The binder covers a mostly helical surface of the nucleoside triphosphate pyrophosphohydrolase from Agricanvirus, where nonpolar side chains lie among small polar and charged ones. It is a 68-residue minibinder with three helices.

Target sequence: MADINYYELIRNWGKARNIIGGGSTPIDQFIKGTTEAAELWANVLGKEPAKLKDDIGDTLVCLTQSYGIAGSVVIEDAASHADQHLASLRKDYEAYGEWALKRFALKVLRSMSDISTQIEHAQFEPDRHCPDRLSDETAELVAVLTVIAENQGWTLEECLEEAYNDIKDRKGVMFNGGFVKEASLSVERAQEMLASGTVGGVGAEYLNGYISANS

Starting binder: MSEFERRLEAFLRDFFRRNFGVDDPEGRYVRWSGRQFREYVRDFIAFYIDYLKDHWPEFQRLFRETFR

Predicted structure:
Amino acid sequence: MADINYYELIRNWGKARNIIGGGSTPIDQFIKGTTEAAELWANVLGKEPAKLKDDIGDTLVCLTQSYGIAGSVVIEDAASHADQHLASLRKDYEAYGEWALKRFALKVLRSMSDISTQIEHAQFEPDRHCPDRLSDETAELVAVLTVIAENQGWTLEECLEEAYNDIKDRKGVMFNGGFVKEASLSVERAQEMLASGTVGGVGAEYLNGYISANS
Amino acid sequence: MSEFERRLEAFLRDFFRRNFGVDDPEGRYVRWSGRQFREYVRDFIAFYIDYLKDHWPEFQRLFRETFR
């Protein structure tokens, strides 16, 4: 029986909203991922488990979009190699506890920094882009995220599932290469977006509905 | 909003203003160069180091072990 591929569901969400397919770039999506990964460290030893779960899932959502645009690495294929790192990371946690968790959170940032080189190359210097290296760096990141999730009693799949469920019904509109969440809108901003002439069809209908509901 | 979230937002706003002339980084299209992106990553790491130094006195040892 096949398991649910949440990476594919997230990628399909991005395609349906033109995040993947012309509306955004690998760097645009990666930038969003950096902020989620940074919040992960702030929350890894905090008292708010829901924020940490969101950080883990949202980091992977952003990378799924980034890699989907770049096209050189299928993120779930790279993630499937995370298993080779898990035993070592689990042993570190068993030996060092919270110290290991602090170090793992820093490893997430280190991995994002390493991955950024391949994202830059994929977007601007394809002759220097190394998909195998990106895949290896991704596997290591996914392994670290998996162990952080396990410390909280979650599987990585549960973090992905929650992140997908949060976005699948998320209201908002693509505007000038970015997805603008409804929570980020105001009547003034929606009016400006309509006046720009760059939002049409379903997006314009959505914005008019928003203005009507919030005026 | 937490102190971290406020500082992160301030960092992003300052970076985008300095590099692209925009005040709001969320939802804005900007045209990145490779140099600007590398500077973003560098500046982001520096911001995070400064935040951690303020809130975790053991940070310098952990950072060197992680980023060597």
């Amino acid at each position: 029986m096949a398991d649910i591929n949440y990476y594919e569901l997230i990628r399909n969400w991005g395609k349906a909203r033109n995040i993947i397919g012309g509306g955004s770039t690998p760097i645009d999506q990666f930038i969003k991922g950096t902020t989620e990964a940074a919040e992960l460290w702030a929350n890894v030893l905090g008292k708010e488990p829901a924020k940490l779960k969101d950080d883990i899932g949202d980091t992977l959502v952003c990378l799924t979009q980034s890699y989907g645009i770049a096209g050189s690495v299928v993120i779930e294929d790279a993630a499937s190699h995370a298993d080779q790192h898990l035993a070592s990371l689990r042993k570190d946690y068993e030996a060092y506890g919270e110290w290991a968790l602090k170090r793992f959170a820093l490893k997430v940032l280190r991995s994002m920094s390493d991955i950024s080189t391949q994202i830059e190359h994929a977007q601007f210097e394809p002759d220097r882009h190394c998909p195998d290296r990106l895949s290896d760096e991704t596997a290591e990141l996914v392994a670290v995220l998996t162990v952080i999730a396990e410390n909280q009693g979650w599987t990585l799949e549960e973090c992905l599932e929650e992140a997908y469920n949060d976005i699948k019904d998320r209201k908002g509109v693509m505007f000038n290469g970015g997805f603008v969440k409804e929570a980020s809108l105001s009547v003034e901003r929606a009016q400006e977006m309509l006046a720009s002439g760059t939002v049409g069809g379903v997006g314009a209908e959505y914005l008019n509905g928003y203005i009507s509901a919030n005026s | 909003m937490s102190e971290f979230e406020r500082r992160l937002e301030a960092f992003l706003r300052d970076f985008f203003r300095r590099n692209f002339g925009v005040d709001d980084p969320e939802g804005r299209y900007v045209r990145w160069s490779g140099r600007q992106f590398r500077e973003y990553v560098r500046d982001f790491i520096a911001f995070y180091i400064d935040y951690l130094k303020d809130h975790w006195p053991e940070f310098q040892r952990l950072f060197r072990e992680t980023f060597r």

Binder helix 1 lies against target T35, A38, E39 and A42. Helix 2 stretches from target I27 and E120 to W41, and helix 3 meets target W99, L106 and R110. All structures and binding effects here are computed, and would need confirming by experiment.

Edited positions always belong to the binder. Each mutant is made from and compared with the template, the best design so far, initially the starting binder.

## Mutant 1: positions 26 and 34

The edits are E to T at position 26, in a loop, and G to F at position 34, in helix 2. E26 grazes target R189, and G34 grazes target E120 and F124. Predicted binding is far weaker, with no reliable placement of the binder. A ring may not fit where glycine sat, but neither edit is tested alone.

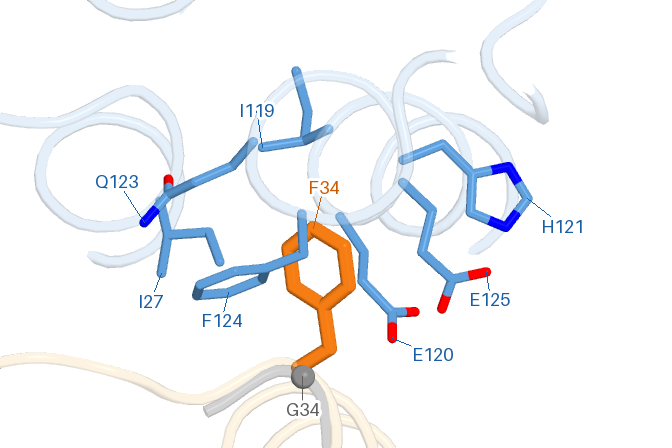
G to F at position 34, overlaid on the template complex near target I27, E120 and F124, with the old residue gray, the new orange and the target's residues blue. Dashes in these pictures mark polar contacts in a single prediction; the text counts only contacts that most of the models share.

## Mutant 2: positions 33 and 59

S to Q at position 33 changes a loop residue that brushes target F124, and F to L at position 59 changes a helix 3 residue with no lasting target contact. The result is a large predicted loss, and no convincing complex forms. The sparse original contacts do not explain it.

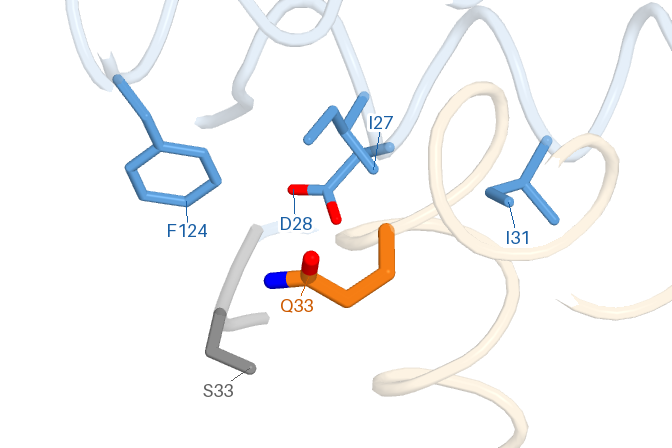
S to Q at position 33, overlaid on the template complex near target I27, D28, I31 and F124.

## Mutant 3: position 48

Y to L at position 48 replaces a helix 2 tyrosine that rests against target A38, W41 and L109 and hydrogen-bonds to the A38 backbone. The mutant is predicted to bind far worse and cannot be placed reliably. This template may depend on the ring's reach or its hydrogen bond, a need that could vary with the surrounding residues.

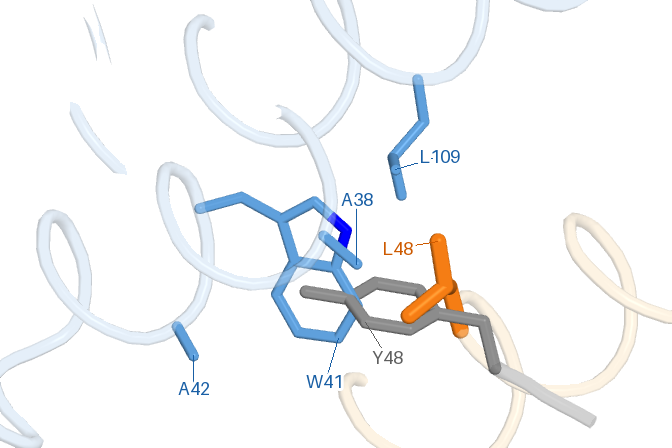
Y to L at position 48, beside target A38, W41, A42 and L109.

## Mutant 4: position 41

The edit is V to M at position 41, in helix 2, where valine touches only target S116. Predicted binding is stronger, and this mutant becomes the template. Methionine keeps that contact and reaches target F30 and T34. Its longer, flexible, nonpolar chain probably fills space that valine leaves empty.

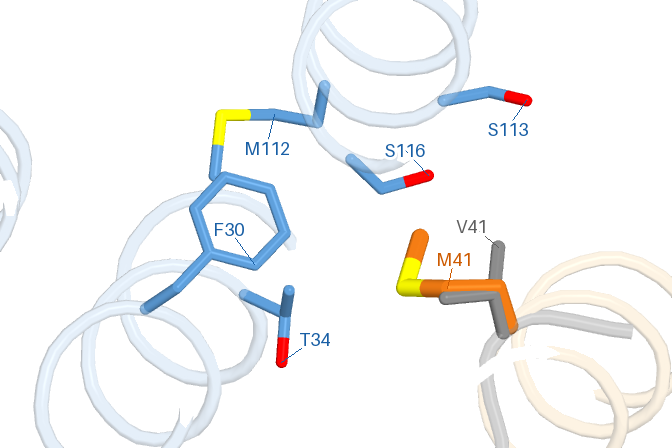
V to M at position 41, among target F30, T34 and S116.

## Mutant 5: positions 26, 40, 56 and 58

This mutant combines E to P at position 26, Y to F at position 40, W to D at position 56 and E to D at position 58. E26 has no persistent partner, while Y40 in helix 2 touches target I31 and hydrogen-bonds to T34. Loop residue W56 meets target L45 and K102, and E58 in helix 3 touches target W99 and forms a salt bridge with K102.

The set is predicted to be tolerated, and the template stays. F40 keeps target I31 but loses T34, D56 takes over the salt bridge, D58 keeps target W99, and P26 remains unengaged. Losses may be offset elsewhere, as binder Y48 and L52 now reach target L106.

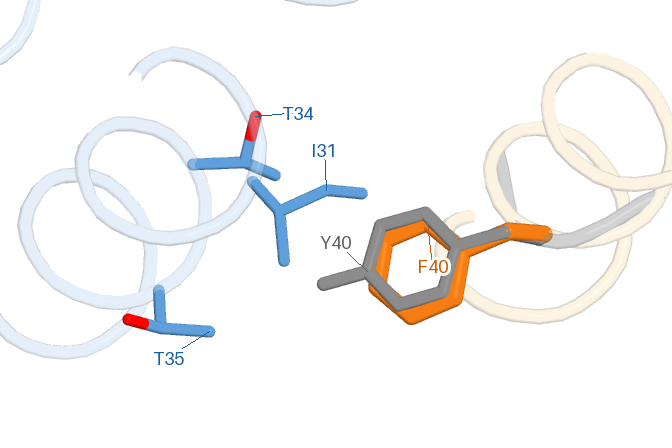
Y to F at position 40, beside target I31, T34 and T35.

## Mutant 6: position 67

F to Y at position 67 adds a hydroxyl to a helix 3 ring lying against target L109 and R110. Predicted binding is essentially unchanged, so the edit is not kept. Tyrosine touches only target R110, and its hydroxyl apparently adds little in this setting.

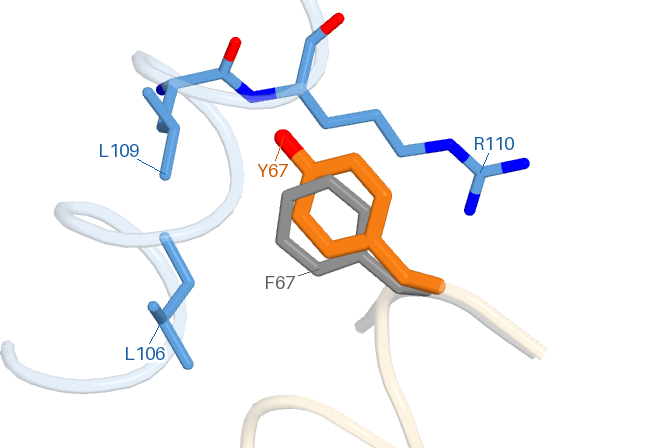
F to Y at position 67, near target L106, L109 and R110.

## Mutant 7: positions 29 and 66

Y to G at position 29 removes a loop ring that touches target N176. T to F at position 66 replaces a helix 3 residue that meets target L106 and K107, with a backbone hydrogen bond to R110. The pair gives a predicted gain and is carried forward.

F66 keeps both side-chain contacts without the hydrogen bond. G29 only skims the target loop, while binder R28 now reaches target G178 and binder W56 reaches target L106. More nonpolar cover or a more flexible binder loop could be responsible, and the two edits cannot be separated.

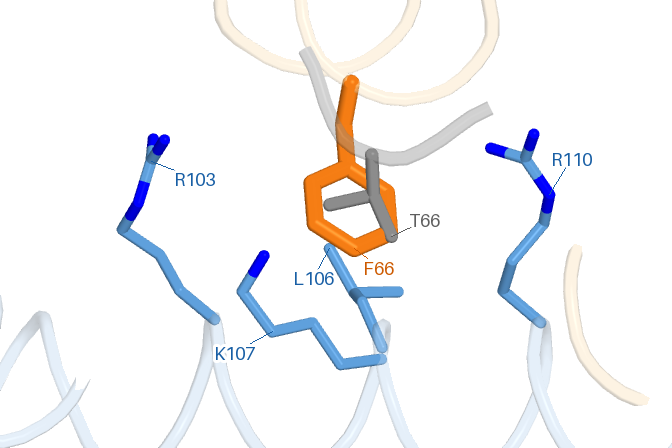
T to F at position 66, beside target R103, L106, K107 and R110.

## Mutant 8: position 52

L to A at position 52 shortens a helix 2 residue in marginal contact with target L45 and L106. It is predicted to be tolerated, without displacing the template. Binder A52 and F4 both gain contact with target W41, which may compensate for the missing bulk.

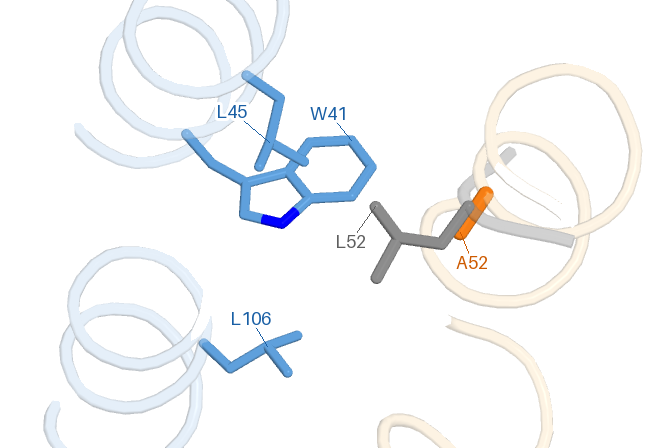
L to A at position 52, near target W41, L45 and L106.

## Mutant 9: positions 41, 58, 61 and 65

M to R at position 41 comes with three helix 3 edits: E to N at position 58, R to S at position 61 and E to D at position 65. M41 sits against target F30, T34 and S116. E58 touches target W99, which R61 only grazes, and E65 brushes target R103. The combination is predicted to be damaging and is dropped.

R41 hydrogen-bonds to target S116 and forms a salt bridge with E120, but leaves F30 and T34. N58 and S61 make no lasting contact, and D65 skims target R110. The polar bonds probably fail to repay the lost nonpolar packing, though the other edits may contribute.

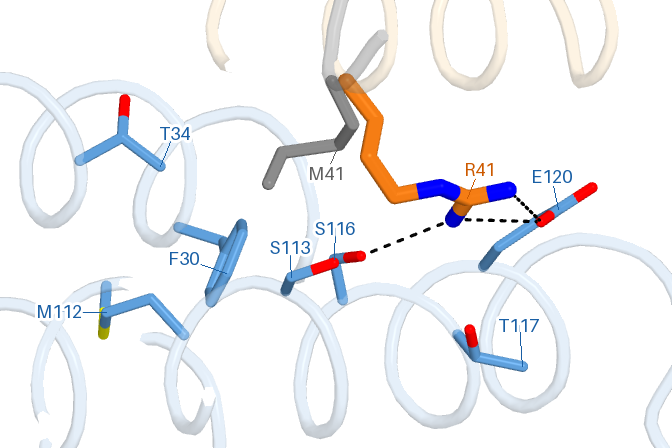
M to R at position 41, among target F30, T34, S116 and E120.

## Mutant 10: position 44

F to L at position 44 removes a helix 2 ring that contacts target T34, A38 and L109. There is no clear predicted gain or loss, and the template stands. Leucine retains only a faint contact with target T34, suggesting that the ring contributes less than its central location implies.

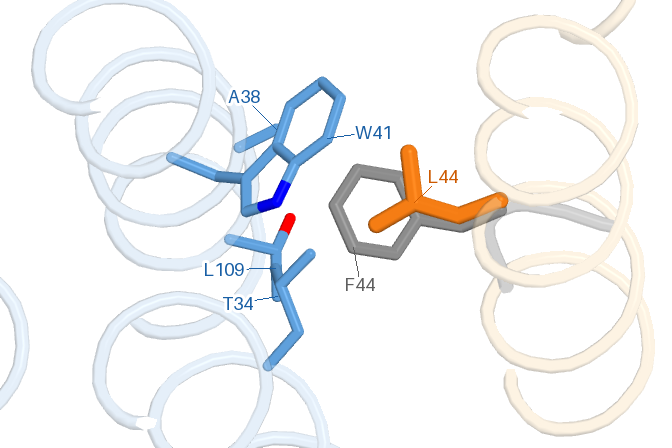
F to L at position 44, near target T34, A38 and L109.

## Mutant 11: positions 44 and 67

The edits are F to Y at position 44, facing target T34, A38 and L109, and F to I at position 67, which in this template touches target L106. Predicted binding stays level, and neither is kept. Y44 holds its contacts and adds hydrogen bonds to the backbone of target T34 and A38, while I67 disengages and helix 3 loses other contacts. The effects may cancel, or both may be small.

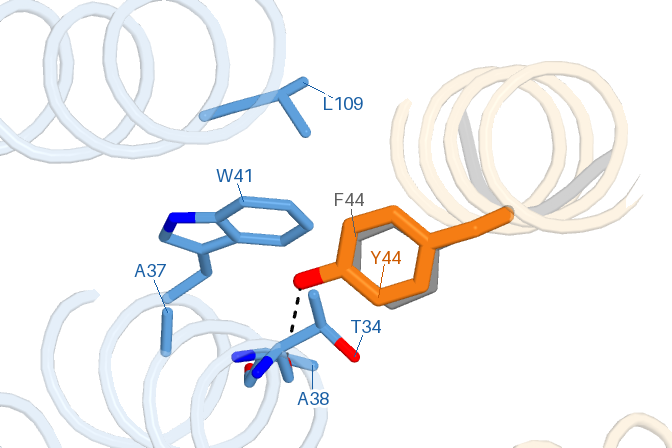
F to Y at position 44, beside target T34, A38 and L109.

## Mutant 12: position 26

E to Y at position 26 replaces a loop glutamate that now lightly touches target K32. The mutant is predicted to bind about as well as the template, which is retained. Tyrosine finds no stable partner, consistent with a position at the fringe of the interface.

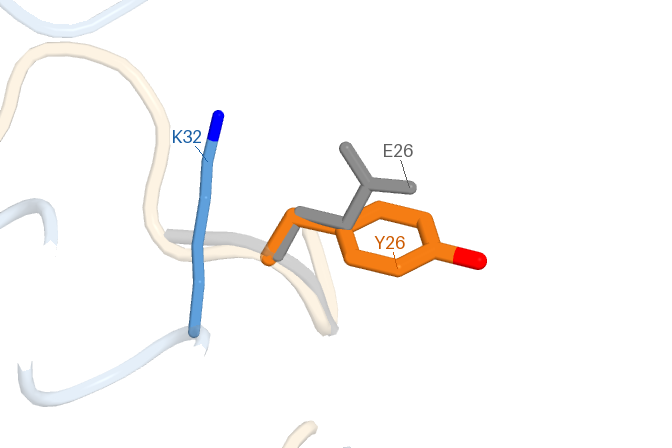
E to Y at position 26, near target K32.

## Mutant 13: positions 5 and 33

E to A at position 5 removes a helix 1 negative charge close to target E39, and S to F at position 33 enlarges the loop residue that brushes target F124. A large predicted loss follows, with no dependable bound arrangement. Both mutants that enlarge S33 fare badly, suggesting that the loop needs a small residue, but each carries a second edit.

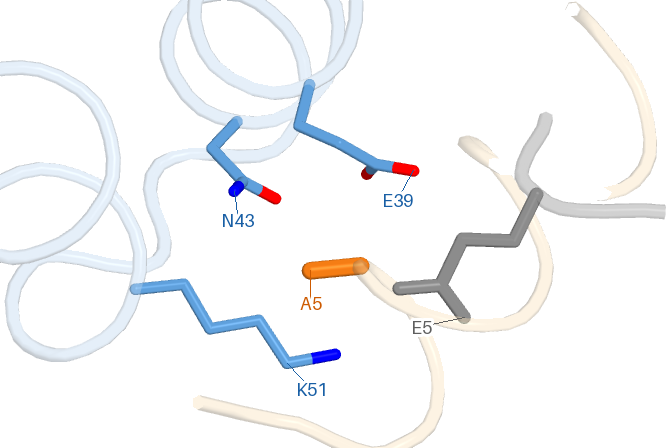
E to A at position 5, overlaid on the template complex near target E39, N43 and K51.

## Mutant 14: position 62

L to P at position 62 puts proline into helix 3, where leucine touches target W99. The edit is predicted to be tolerated, but is not adopted. P62 loses that contact, while binder F63 reaches target L106 and binder F66 reaches target R103. Proline usually disturbs a helix, so this region may be able to rearrange at little cost.

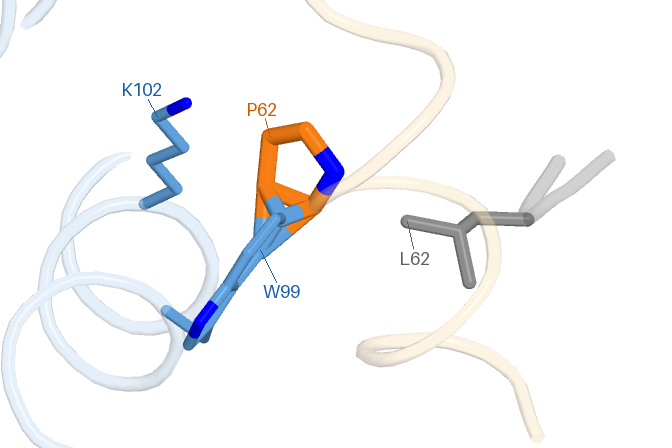
L to P at position 62, near target W99 and K102, with the template binder overlaid on the new complex.

## Mutant 15: positions 48, 52, 59 and 67

The edits are Y to L at position 48, L to A at position 52, F to A at position 59 and F to Y at position 67. Y48 contacts target W41 and L109, L52 grazes target L45 and L106, and both phenylalanines touch target L106. Together they are predicted to be advantageous, and the mutant becomes the template.

L48 fits against target A38, W41 and L109, A52 meets target W41, and A59 has no stable contact. Y67 lies along target R110 and hydrogen-bonds to its backbone, while binder F63 takes up target L106.

Alone, in earlier templates, L48 is predicted to be very damaging, and A52 and Y67 are neutral. The smaller side chains may let the helices settle together around target W41. Y48 also already lacks its hydrogen bond in the preceding template, so there may be less to lose.

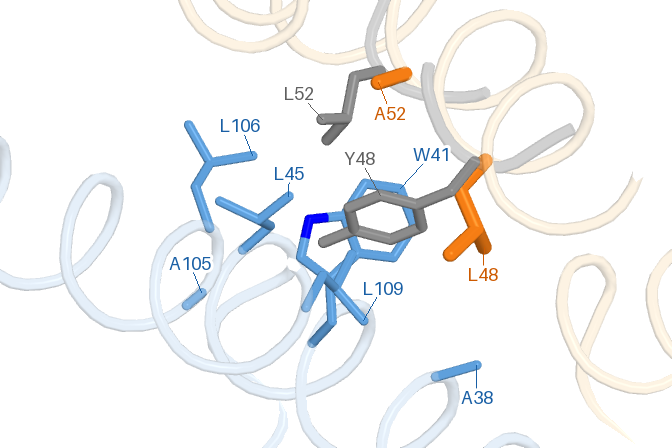
Y to L at position 48 and L to A at position 52, around target A38, W41, L45 and L109.

## Mutant 16: positions 32, 37, 44 and 52

W to L at position 32, in the loop, joins three helix 2 edits: F to K at position 37, F to Y at position 44 and A to V at position 52. W32 and F37 both cover target I27 and I31, and F37 also meets target F30, S116 and E120. F44 touches target T34 and A38, and A52 touches target W41.

Predicted binding is far weaker, and the binder has no well-defined placement. Losing two rings from a nonpolar patch while adding a charge is a plausible cause, though no edit is isolated.

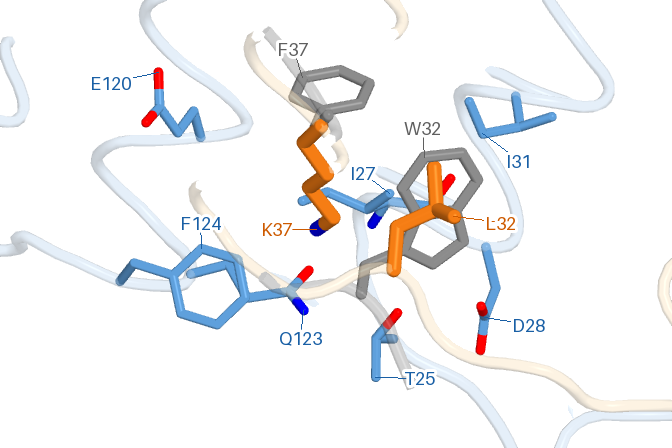
F to K at position 37 and W to L at position 32, overlaid on the template complex near target I27, I31 and E120.

## Mutant 17: position 32

W to R at position 32 replaces the tryptophan over target I27 and I31. The mutant is predicted to bind far worse, leaving the template in place. R32 only skims target F124, and the binder shifts, losing contacts from R28 to target G178, M41 to target S113 and Y51 to target W41. The broad ring probably anchors the loop on the isoleucines in a way a charged chain cannot.

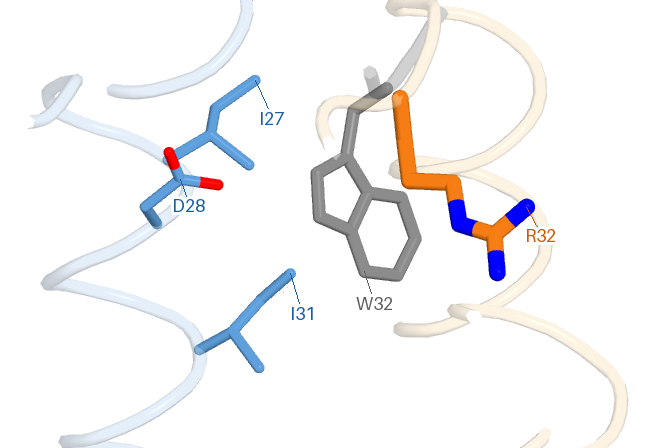
W to R at position 32, near target I27, D28 and I31.

## The interface as a whole

Mutant 15 is the best design overall, predicted to bind far better than the starting binder. It differs from the start in carrying G29, M41, L48, A52, A59, F66 and Y67.

Final binder: MSEFERRLEAFLRDFFRRNFGVDDPEGRGVRWSGRQFREYMRDFIAFLIDYAKDHWPEAQRLFREFYR

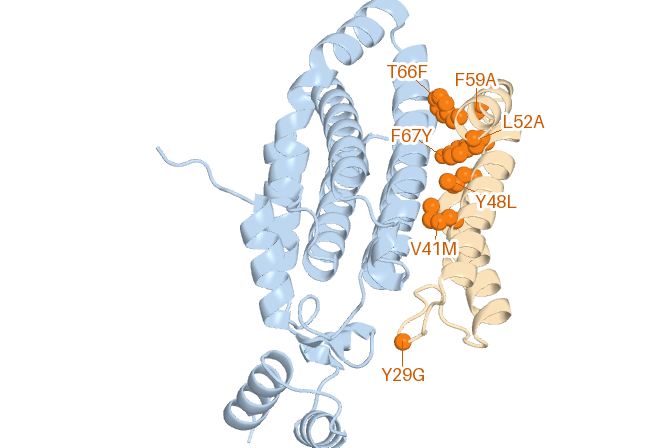
The final complex, with the target pale blue, the binder pale orange and side chains that differ from the start as orange spheres.

The predictions favor aromatic cover for target I27 and I31, supplied by binder W32 and F37, with the direct evidence at position 32. They also favor a long nonpolar side chain at position 41, reaching target F30 and T34. Around target W41, binder L48 and A52 are favored as part of a set with A59 and Y67. Binder F63, F66 and Y67 give target L106 and R110 aromatic partners, although their individual contributions are unresolved.

Position 44 accepts phenylalanine or leucine, and positions 26 and 62 also allow change. The predictions argue against positive charge at position 32 and, less directly, at 37 and 41. Larger residues at 33 and 34 are suspect, and shortening Y48 is best avoided without the accompanying edits.